Nanobody edits on the helix and loop surface of a Bacillus glycosyltransferase

The surface covered by this binder combines an exposed helix, with greasy and positively charged side chains, and the neighboring loop and strand, where the target's backbone offers polar groups. The target is a glycosyltransferase family 2 protein from Bacillus, possibly shown here as a single domain. The binder is a nanobody, numbered sequentially along the chain. All structures and outcomes below are computed; none has been tested at the bench.

Target sequence: MEAKVSVIVPVYNSEKFISKCLESIIRQTYKNIEILIINDGSSDESETIINVYQKIDHRITYYYQNNSGPSKARNRGILNATGEYVIFLDSDDTVHENYVMYLLNEMISSNSDLVCCGYKDISRYGMLNCSDFNFESSYFCKFLHEDGL

Starting nanobody sequence: EVQLVESGGGLVQAGDSLRLSCTASGRSISRGRMAWFRQAPGKEREFVSVINARFGVTDYADSVRGRFSISADSAKNTVYLQMNSLKPEDTAVYYCAVGTRRSAGDVMSSKADYHWGQGTQVTVSS

In the starting model, the second binding loop (CDR2) of the nanobody lies over the hydrophobic part of the site. Binder V50 and V57 rest against target L79, V57 also reaches target N75 and I78, and binder F55 sits on target I78 and V86. Binder R54 hydrogen-bonds to the backbone of target G83 and E84 and forms a salt bridge with target E146. From the third loop (CDR3), binder D106 pairs with target R76 and lies against target Y63, while binder V107 covers target L79 and N80 and hydrogen-bonds to N80 through its own backbone. Binder R31, in the first loop (CDR1), contacts target E146 and L149. One feature looks awkward: binder R65, in the framework, lies near target K72, and both are positively charged.

1. The first mutant carries A104T, in CDR3 of the nanobody. The edit is predicted to be tolerated, with affinity essentially unchanged, and the parent sequence stays as it was. Neither the original alanine nor the new threonine makes a steady contact with the target. Threonine adds a little bulk and a hydroxyl group, but with no target residue nearby, neither has an obvious role. The modelled binding pose moves somewhat, without a clear gain or loss.

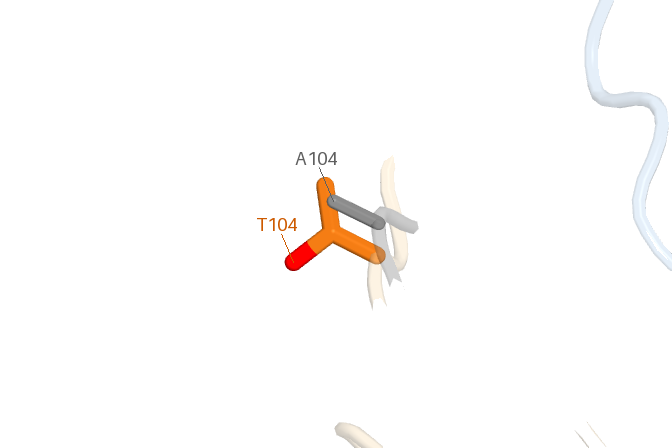
Close-up of A104T, with the old side chain in gray and the new one in orange; no target residue is close enough to be drawn. These views use one predicted model apiece and draw its polar contacts as dashes; the text follows the consensus of the predictions, so the two can differ.

2. The next mutant has M108Y, also in CDR3. Predicted affinity rises, and the tyrosine is carried into the parent sequence. Methionine 108 only grazes target R76; tyrosine touches R76 and L79, though both contacts remain light. A plausible reason is that the broad aromatic ring suits a spot between a charged side chain and a greasy one. The pose also shifts, and the close approach of binder R65 to target K72 disappears, so the benefit may not come from the tyrosine's own contacts alone.

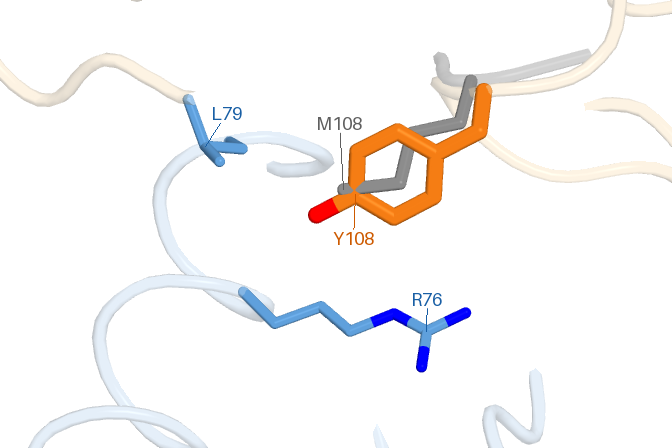
Close-up of M108Y beside target residues R76 and L79.

3. Three edits come together in this mutant: A53V and F55Y in CDR2, and R101P in CDR3. The combination is expected to be a weaker binder, and the parent sequence is kept. Phenylalanine 55 of the parent covers target I78, V86, C130 and F133, whereas tyrosine 55 here keeps only I78 and V86. Position 53 has no steady contact before or after, and proline 101 gains a backbone hydrogen bond to target T82. The narrower hydrophobic coverage at position 55 may contribute, but the pose shifts as well, and the three edits cannot be judged separately.

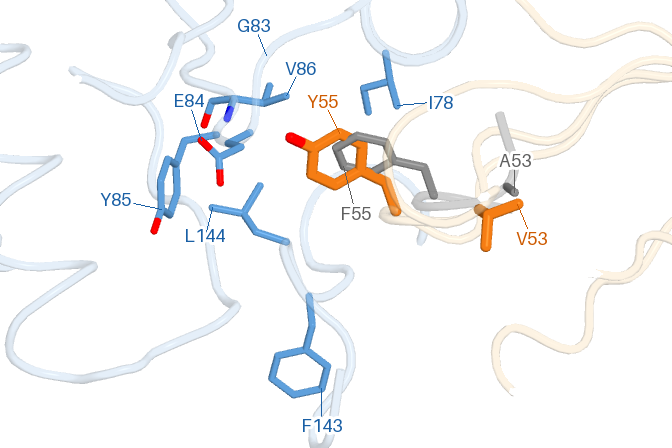
Close-up of F55Y and A53V, with target residues I78, G83, E84, Y85, V86, F143 and L144.

4. G32S places a serine in CDR1. It is predicted to be harmless, leaving affinity about level, and the parent sequence does not change. Neither glycine nor serine at position 32 steadily contacts the target. The neighboring binder residue R33 gains a hydrogen bond to the backbone of target N80, yet this brings no visible benefit in the prediction. The contacts do not show why.

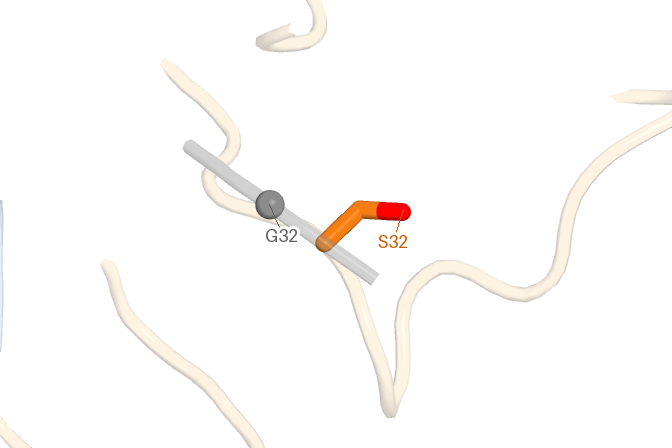
Close-up of G32S; no target residue is close enough to be drawn.

5. In this mutant, V57I enlarges a hydrophobic side chain in CDR2. The edit is computed to be unfavorable, so valine remains in the parent sequence. Both residues lie against the same three target residues, N75, I78 and L79, and the contact list therefore does not explain the drop. Isoleucine is one carbon larger than valine, and slight crowding against the helix is a reasonable inference, though no more than that.

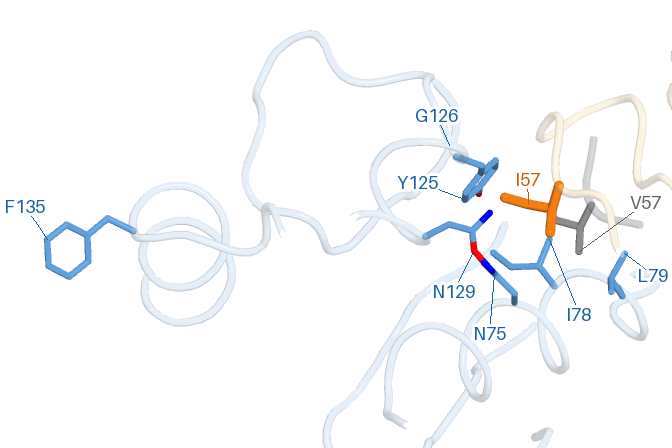
Close-up of V57I, with target residues N75, I78, L79, Y125, G126, N129 and F135.

6. G56K puts a long, positively charged side chain in CDR2. Predicted affinity holds steady, and the parent sequence retains glycine. Glycine 56 just reaches target F135; lysine has no steady contact with the target. The likely explanation is that this position looks outward enough for a long chain to fit without either disturbing the interface or adding to it.

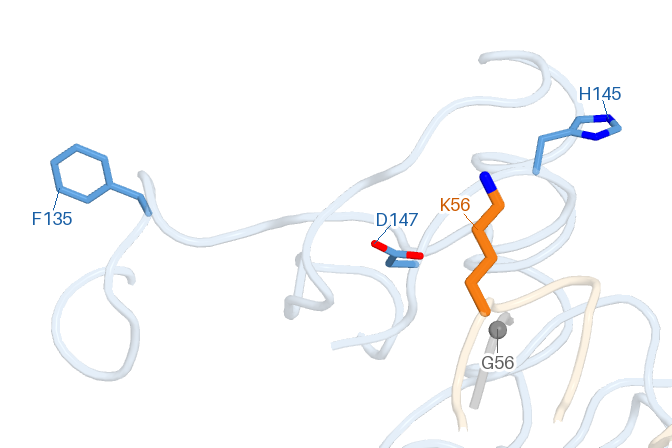
Close-up of G56K, with target residues F135, H145 and D147.

7. This mutant combines F55L and G56I in CDR2 with D106K in CDR3. Together they are predicted to be severely damaging, and the parent sequence is retained. The model no longer places the nanobody reliably, so there are no new contacts to interpret. In the parent, phenylalanine 55 covers target I78, V86, C130 and F133, and aspartate 106 forms a salt bridge with target R76. Lysine at 106 would set a positive charge against that arginine, which may be part of the problem, but the loss of the aromatic ring or the added bulk at 56 could matter as much.

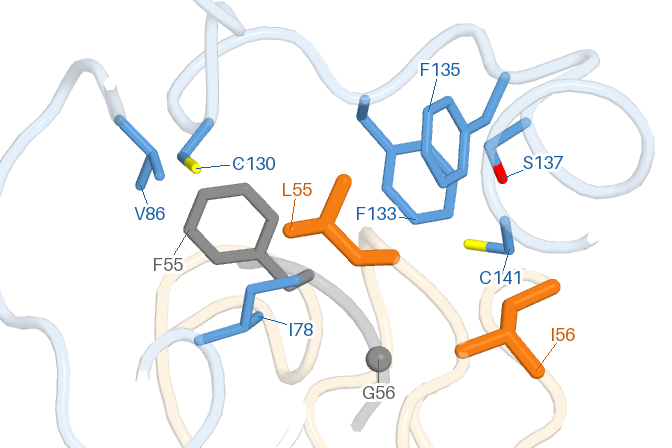
Close-up of F55L and G56I, with target residues I78, V86, C130, F133, F135, S137 and C141.

8. R33Q replaces a charged residue in CDR1 with a neutral, polar one. The mutant is expected to be a stronger binder, and glutamine 33 joins the parent sequence. The arginine only skims target L79 and N80. Glutamine lies against L79, and its side chain hydrogen-bonds to the backbone of target L79 and A81. There is a trade: the pose shifts, binder R101 gains contact with target T82, and binder N52 and D106 lose their polar links to I78 and R76. On balance, a shorter, uncharged polar group seems better suited to this stretch of exposed backbone.

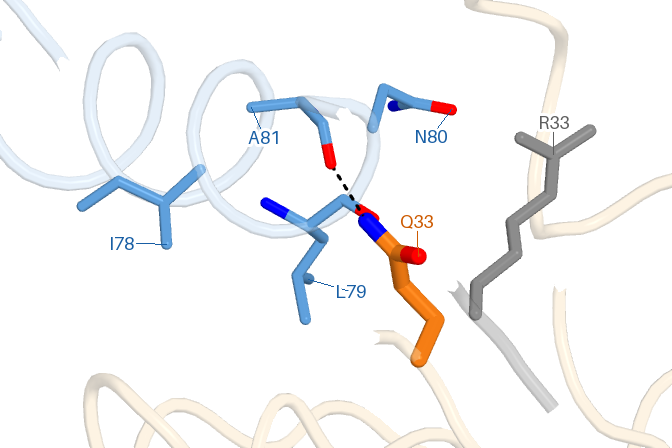
Close-up of R33Q, with target residues I78, L79, N80 and A81.

9. G56R returns to position 56 with a different long, positive side chain. It is predicted to be tolerated, with no meaningful change, and glycine stays in the parent sequence. Unlike the earlier lysine, arginine 56 finds a partner and lies against target H145. That extra contact earns nothing visible in the prediction, perhaps because it sits at the margin of the interface.

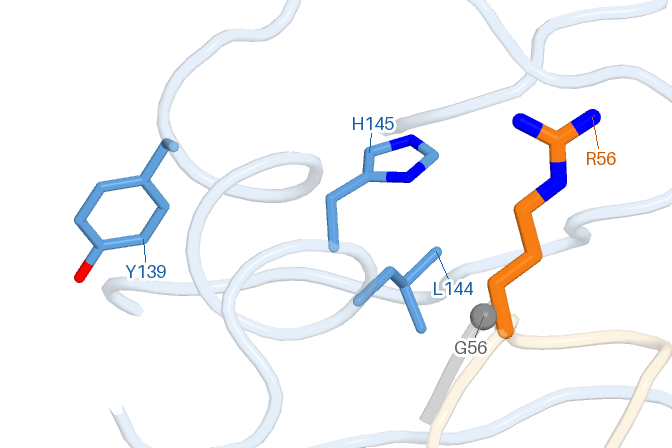
Close-up of G56R, with target residues Y139, L144 and H145.

10. S30Y in CDR1 joins N52G and R54N in CDR2 in this mutant. Predicted affinity falls steeply, and none of the three edits is kept. No reliable pose remains. In the parent sequence, asparagine 52 touches target I78 and arginine 54 hydrogen-bonds to the backbone of target G83, while serine 30 has no steady contact. Glycine at 52 has no side chain with which to replace the asparagine's contact, a possible contributor, but the bundle does not reveal which edit does the harm.

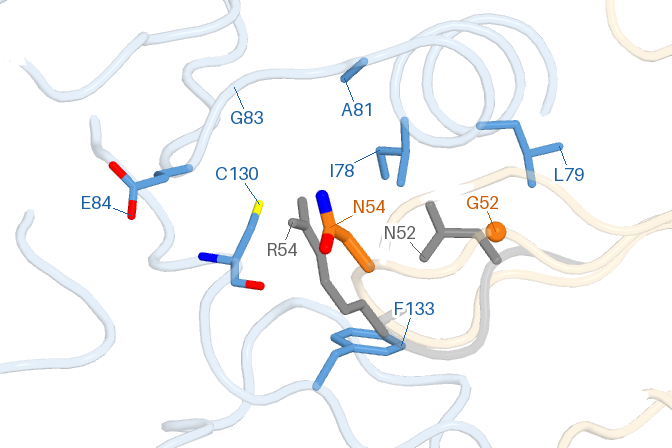
Close-up of R54N and N52G, with target residues I78, L79, A81, G83, E84, C130 and F133.

11. Q33I tests a greasy side chain at the CDR1 position now held by glutamine. The edit is predicted to be harmful, and glutamine remains in the parent sequence. Isoleucine still rests against target L79 but gives up the hydrogen bonds to the backbone of L79 and A81. Binder D106 regains its salt bridge with target R76, while binder R101 and G105 lose their links to T82 and Y63. Hydrophobic contact alone apparently does not make up for the missing polar ones.

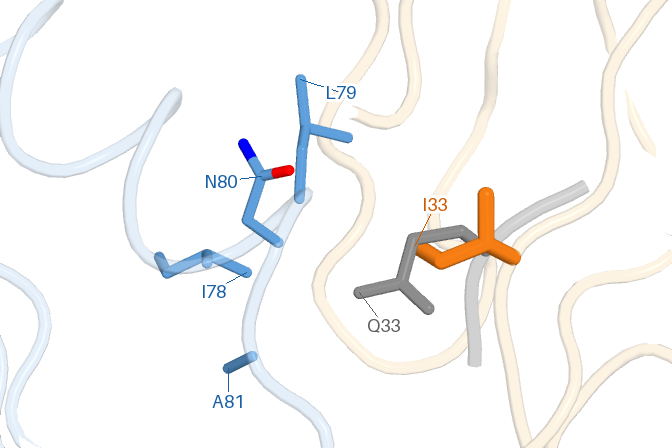
Close-up of Q33I, with target residues I78, L79, N80 and A81.

12. V107L lengthens a hydrophobic side chain in CDR3 by one carbon. This single edit is computed to be highly unfavorable, and valine is retained in the parent sequence. Valine 107 lies against target L79 and N80, and its backbone hydrogen-bonds to N80. With leucine, the model finds no dependable arrangement. Since the greasy character is unchanged, size or shape is the likelier issue, with little spare room at this point.

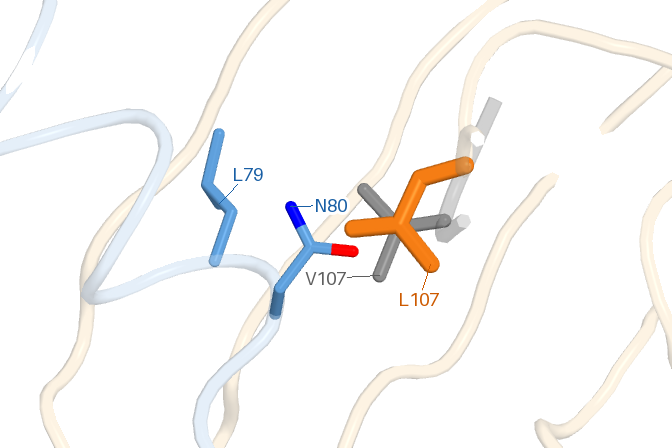
Close-up of V107L, with target residues L79 and N80.

13. This mutant combines F55Y in CDR2 with G99K and S103G in CDR3. It is predicted to be strongly advantageous, and all three edits enter the parent sequence. Tyrosine 55 keeps target I78 and V86, gains A81, and hydrogen-bonds to the backbone of G83, though it gives up F135. Lysine 99 lightly touches N80, and glycine 103 drops a faint contact with T82. As the pose shifts, binder N52 gains hydrogen bonds to the backbone of I78 and L79, while glutamine 33 trades its bond at A81 for one at N80. An aromatic ring with a polar tip plausibly suits position 55, but the gain belongs to the set.

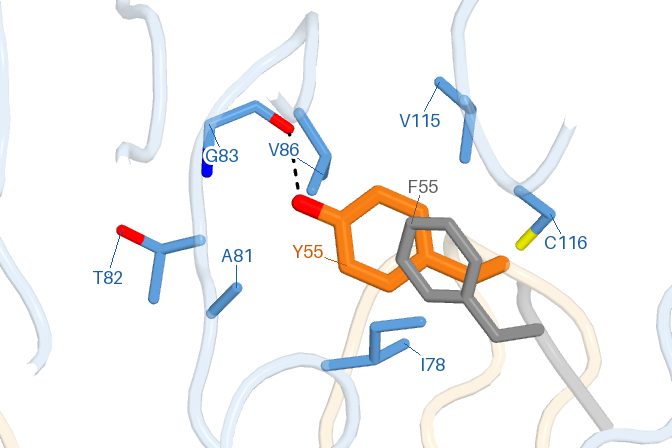
Close-up of F55Y, with target residues I78, A81, T82, G83, V86, V115 and C116.

14. A104T appears again, now on the updated parent sequence. It is once more predicted to be harmless, with affinity roughly unchanged, and alanine stays. Neither side chain has a steady target contact, which fits a position that matters little to the interface in either background.

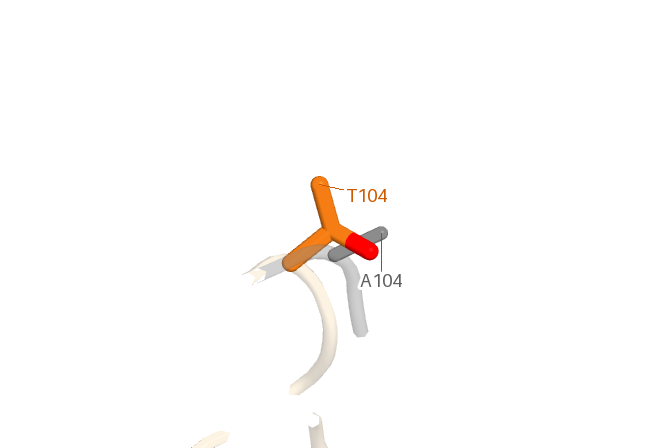
Close-up of A104T; no target residue is close enough to be drawn.

15. D59L in CDR2 is combined here with K99P and D106F in CDR3. The mutant is expected to be a far weaker binder, and the parent sequence stands. The pose can no longer be trusted. In the parent, aspartate 106 lies against target Y63, forms a salt bridge with R76 and hydrogen-bonds to N80; residues 59 and 99 make only light contacts. Phenylalanine cannot replace the aspartate's charge, a plausible cause of harm, but proline at 99 or leucine at 59 may share the blame.

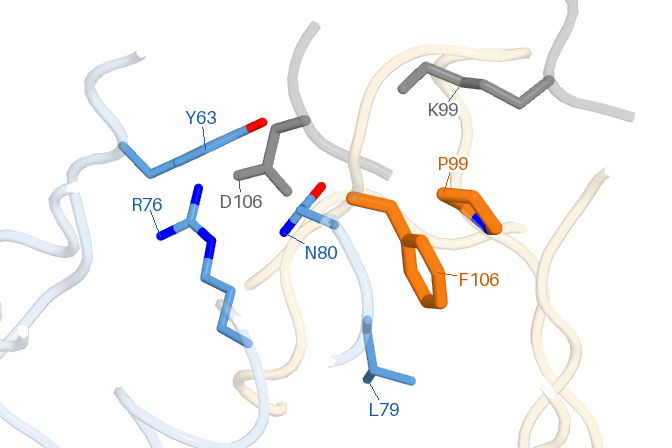
Close-up of D106F and K99P, with target residues Y63, R76, L79 and N80.

The best design overall is therefore the mutant from paragraph 13, which carries R33Q, F55Y, G99K, S103G and M108Y relative to the start. It is predicted to bind far better than the starting nanobody, and its modelled interface is confident.

Final nanobody sequence: EVQLVESGGGLVQAGDSLRLSCTASGRSISRGQMAWFRQAPGKEREFVSVINARYGVTDYADSVRGRFSISADSAKNTVYLQMNSLKPEDTAVYYCAVKTRRGAGDVYSSKADYHWGQGTQVTVSS

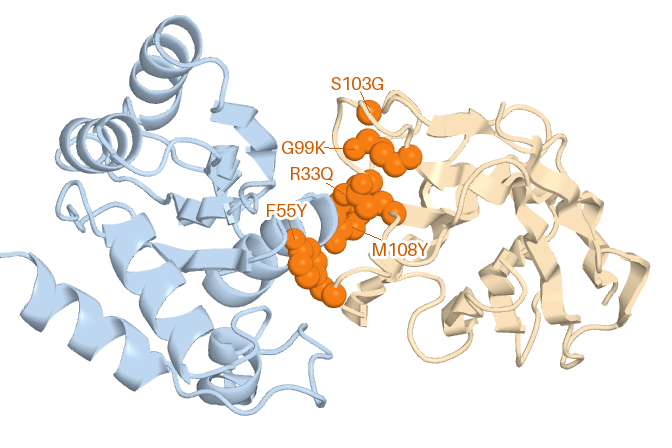
The whole final complex, with the target in pale blue, the binder in pale orange, and the side chains that differ from the start as orange spheres.

What this target wants, as far as the predictions go, is a closely fitted hydrophobic core framed by polar contacts. Around target I78 and L79, they favor compact valines at binder positions 57 and 107; one extra carbon is unfavorable at the first and much worse at the second. Position 33 favors glutamine, which can bond to the exposed backbone, over both arginine and isoleucine. Position 108 favors tyrosine over methionine. At position 55 an aromatic residue looks sensible, and tyrosine belongs to the best design, but it also appears in a weaker combination, so its own effect is unsettled. Aspartate 106 is worth keeping opposite target R76, and asparagine 52 near I78 and L79, although their replacements were tried only in combinations. Positions 32, 56 and 104 tolerate certain changes but offer little: serine at 32, lysine or arginine at 56, and threonine at 104 all leave predicted affinity about level. The main things to avoid are added bulk against the helix and the loss of polar groups that meet the target's backbone or charges. Binder R65, still close to the like-charged target K72, remains an untested place to look next.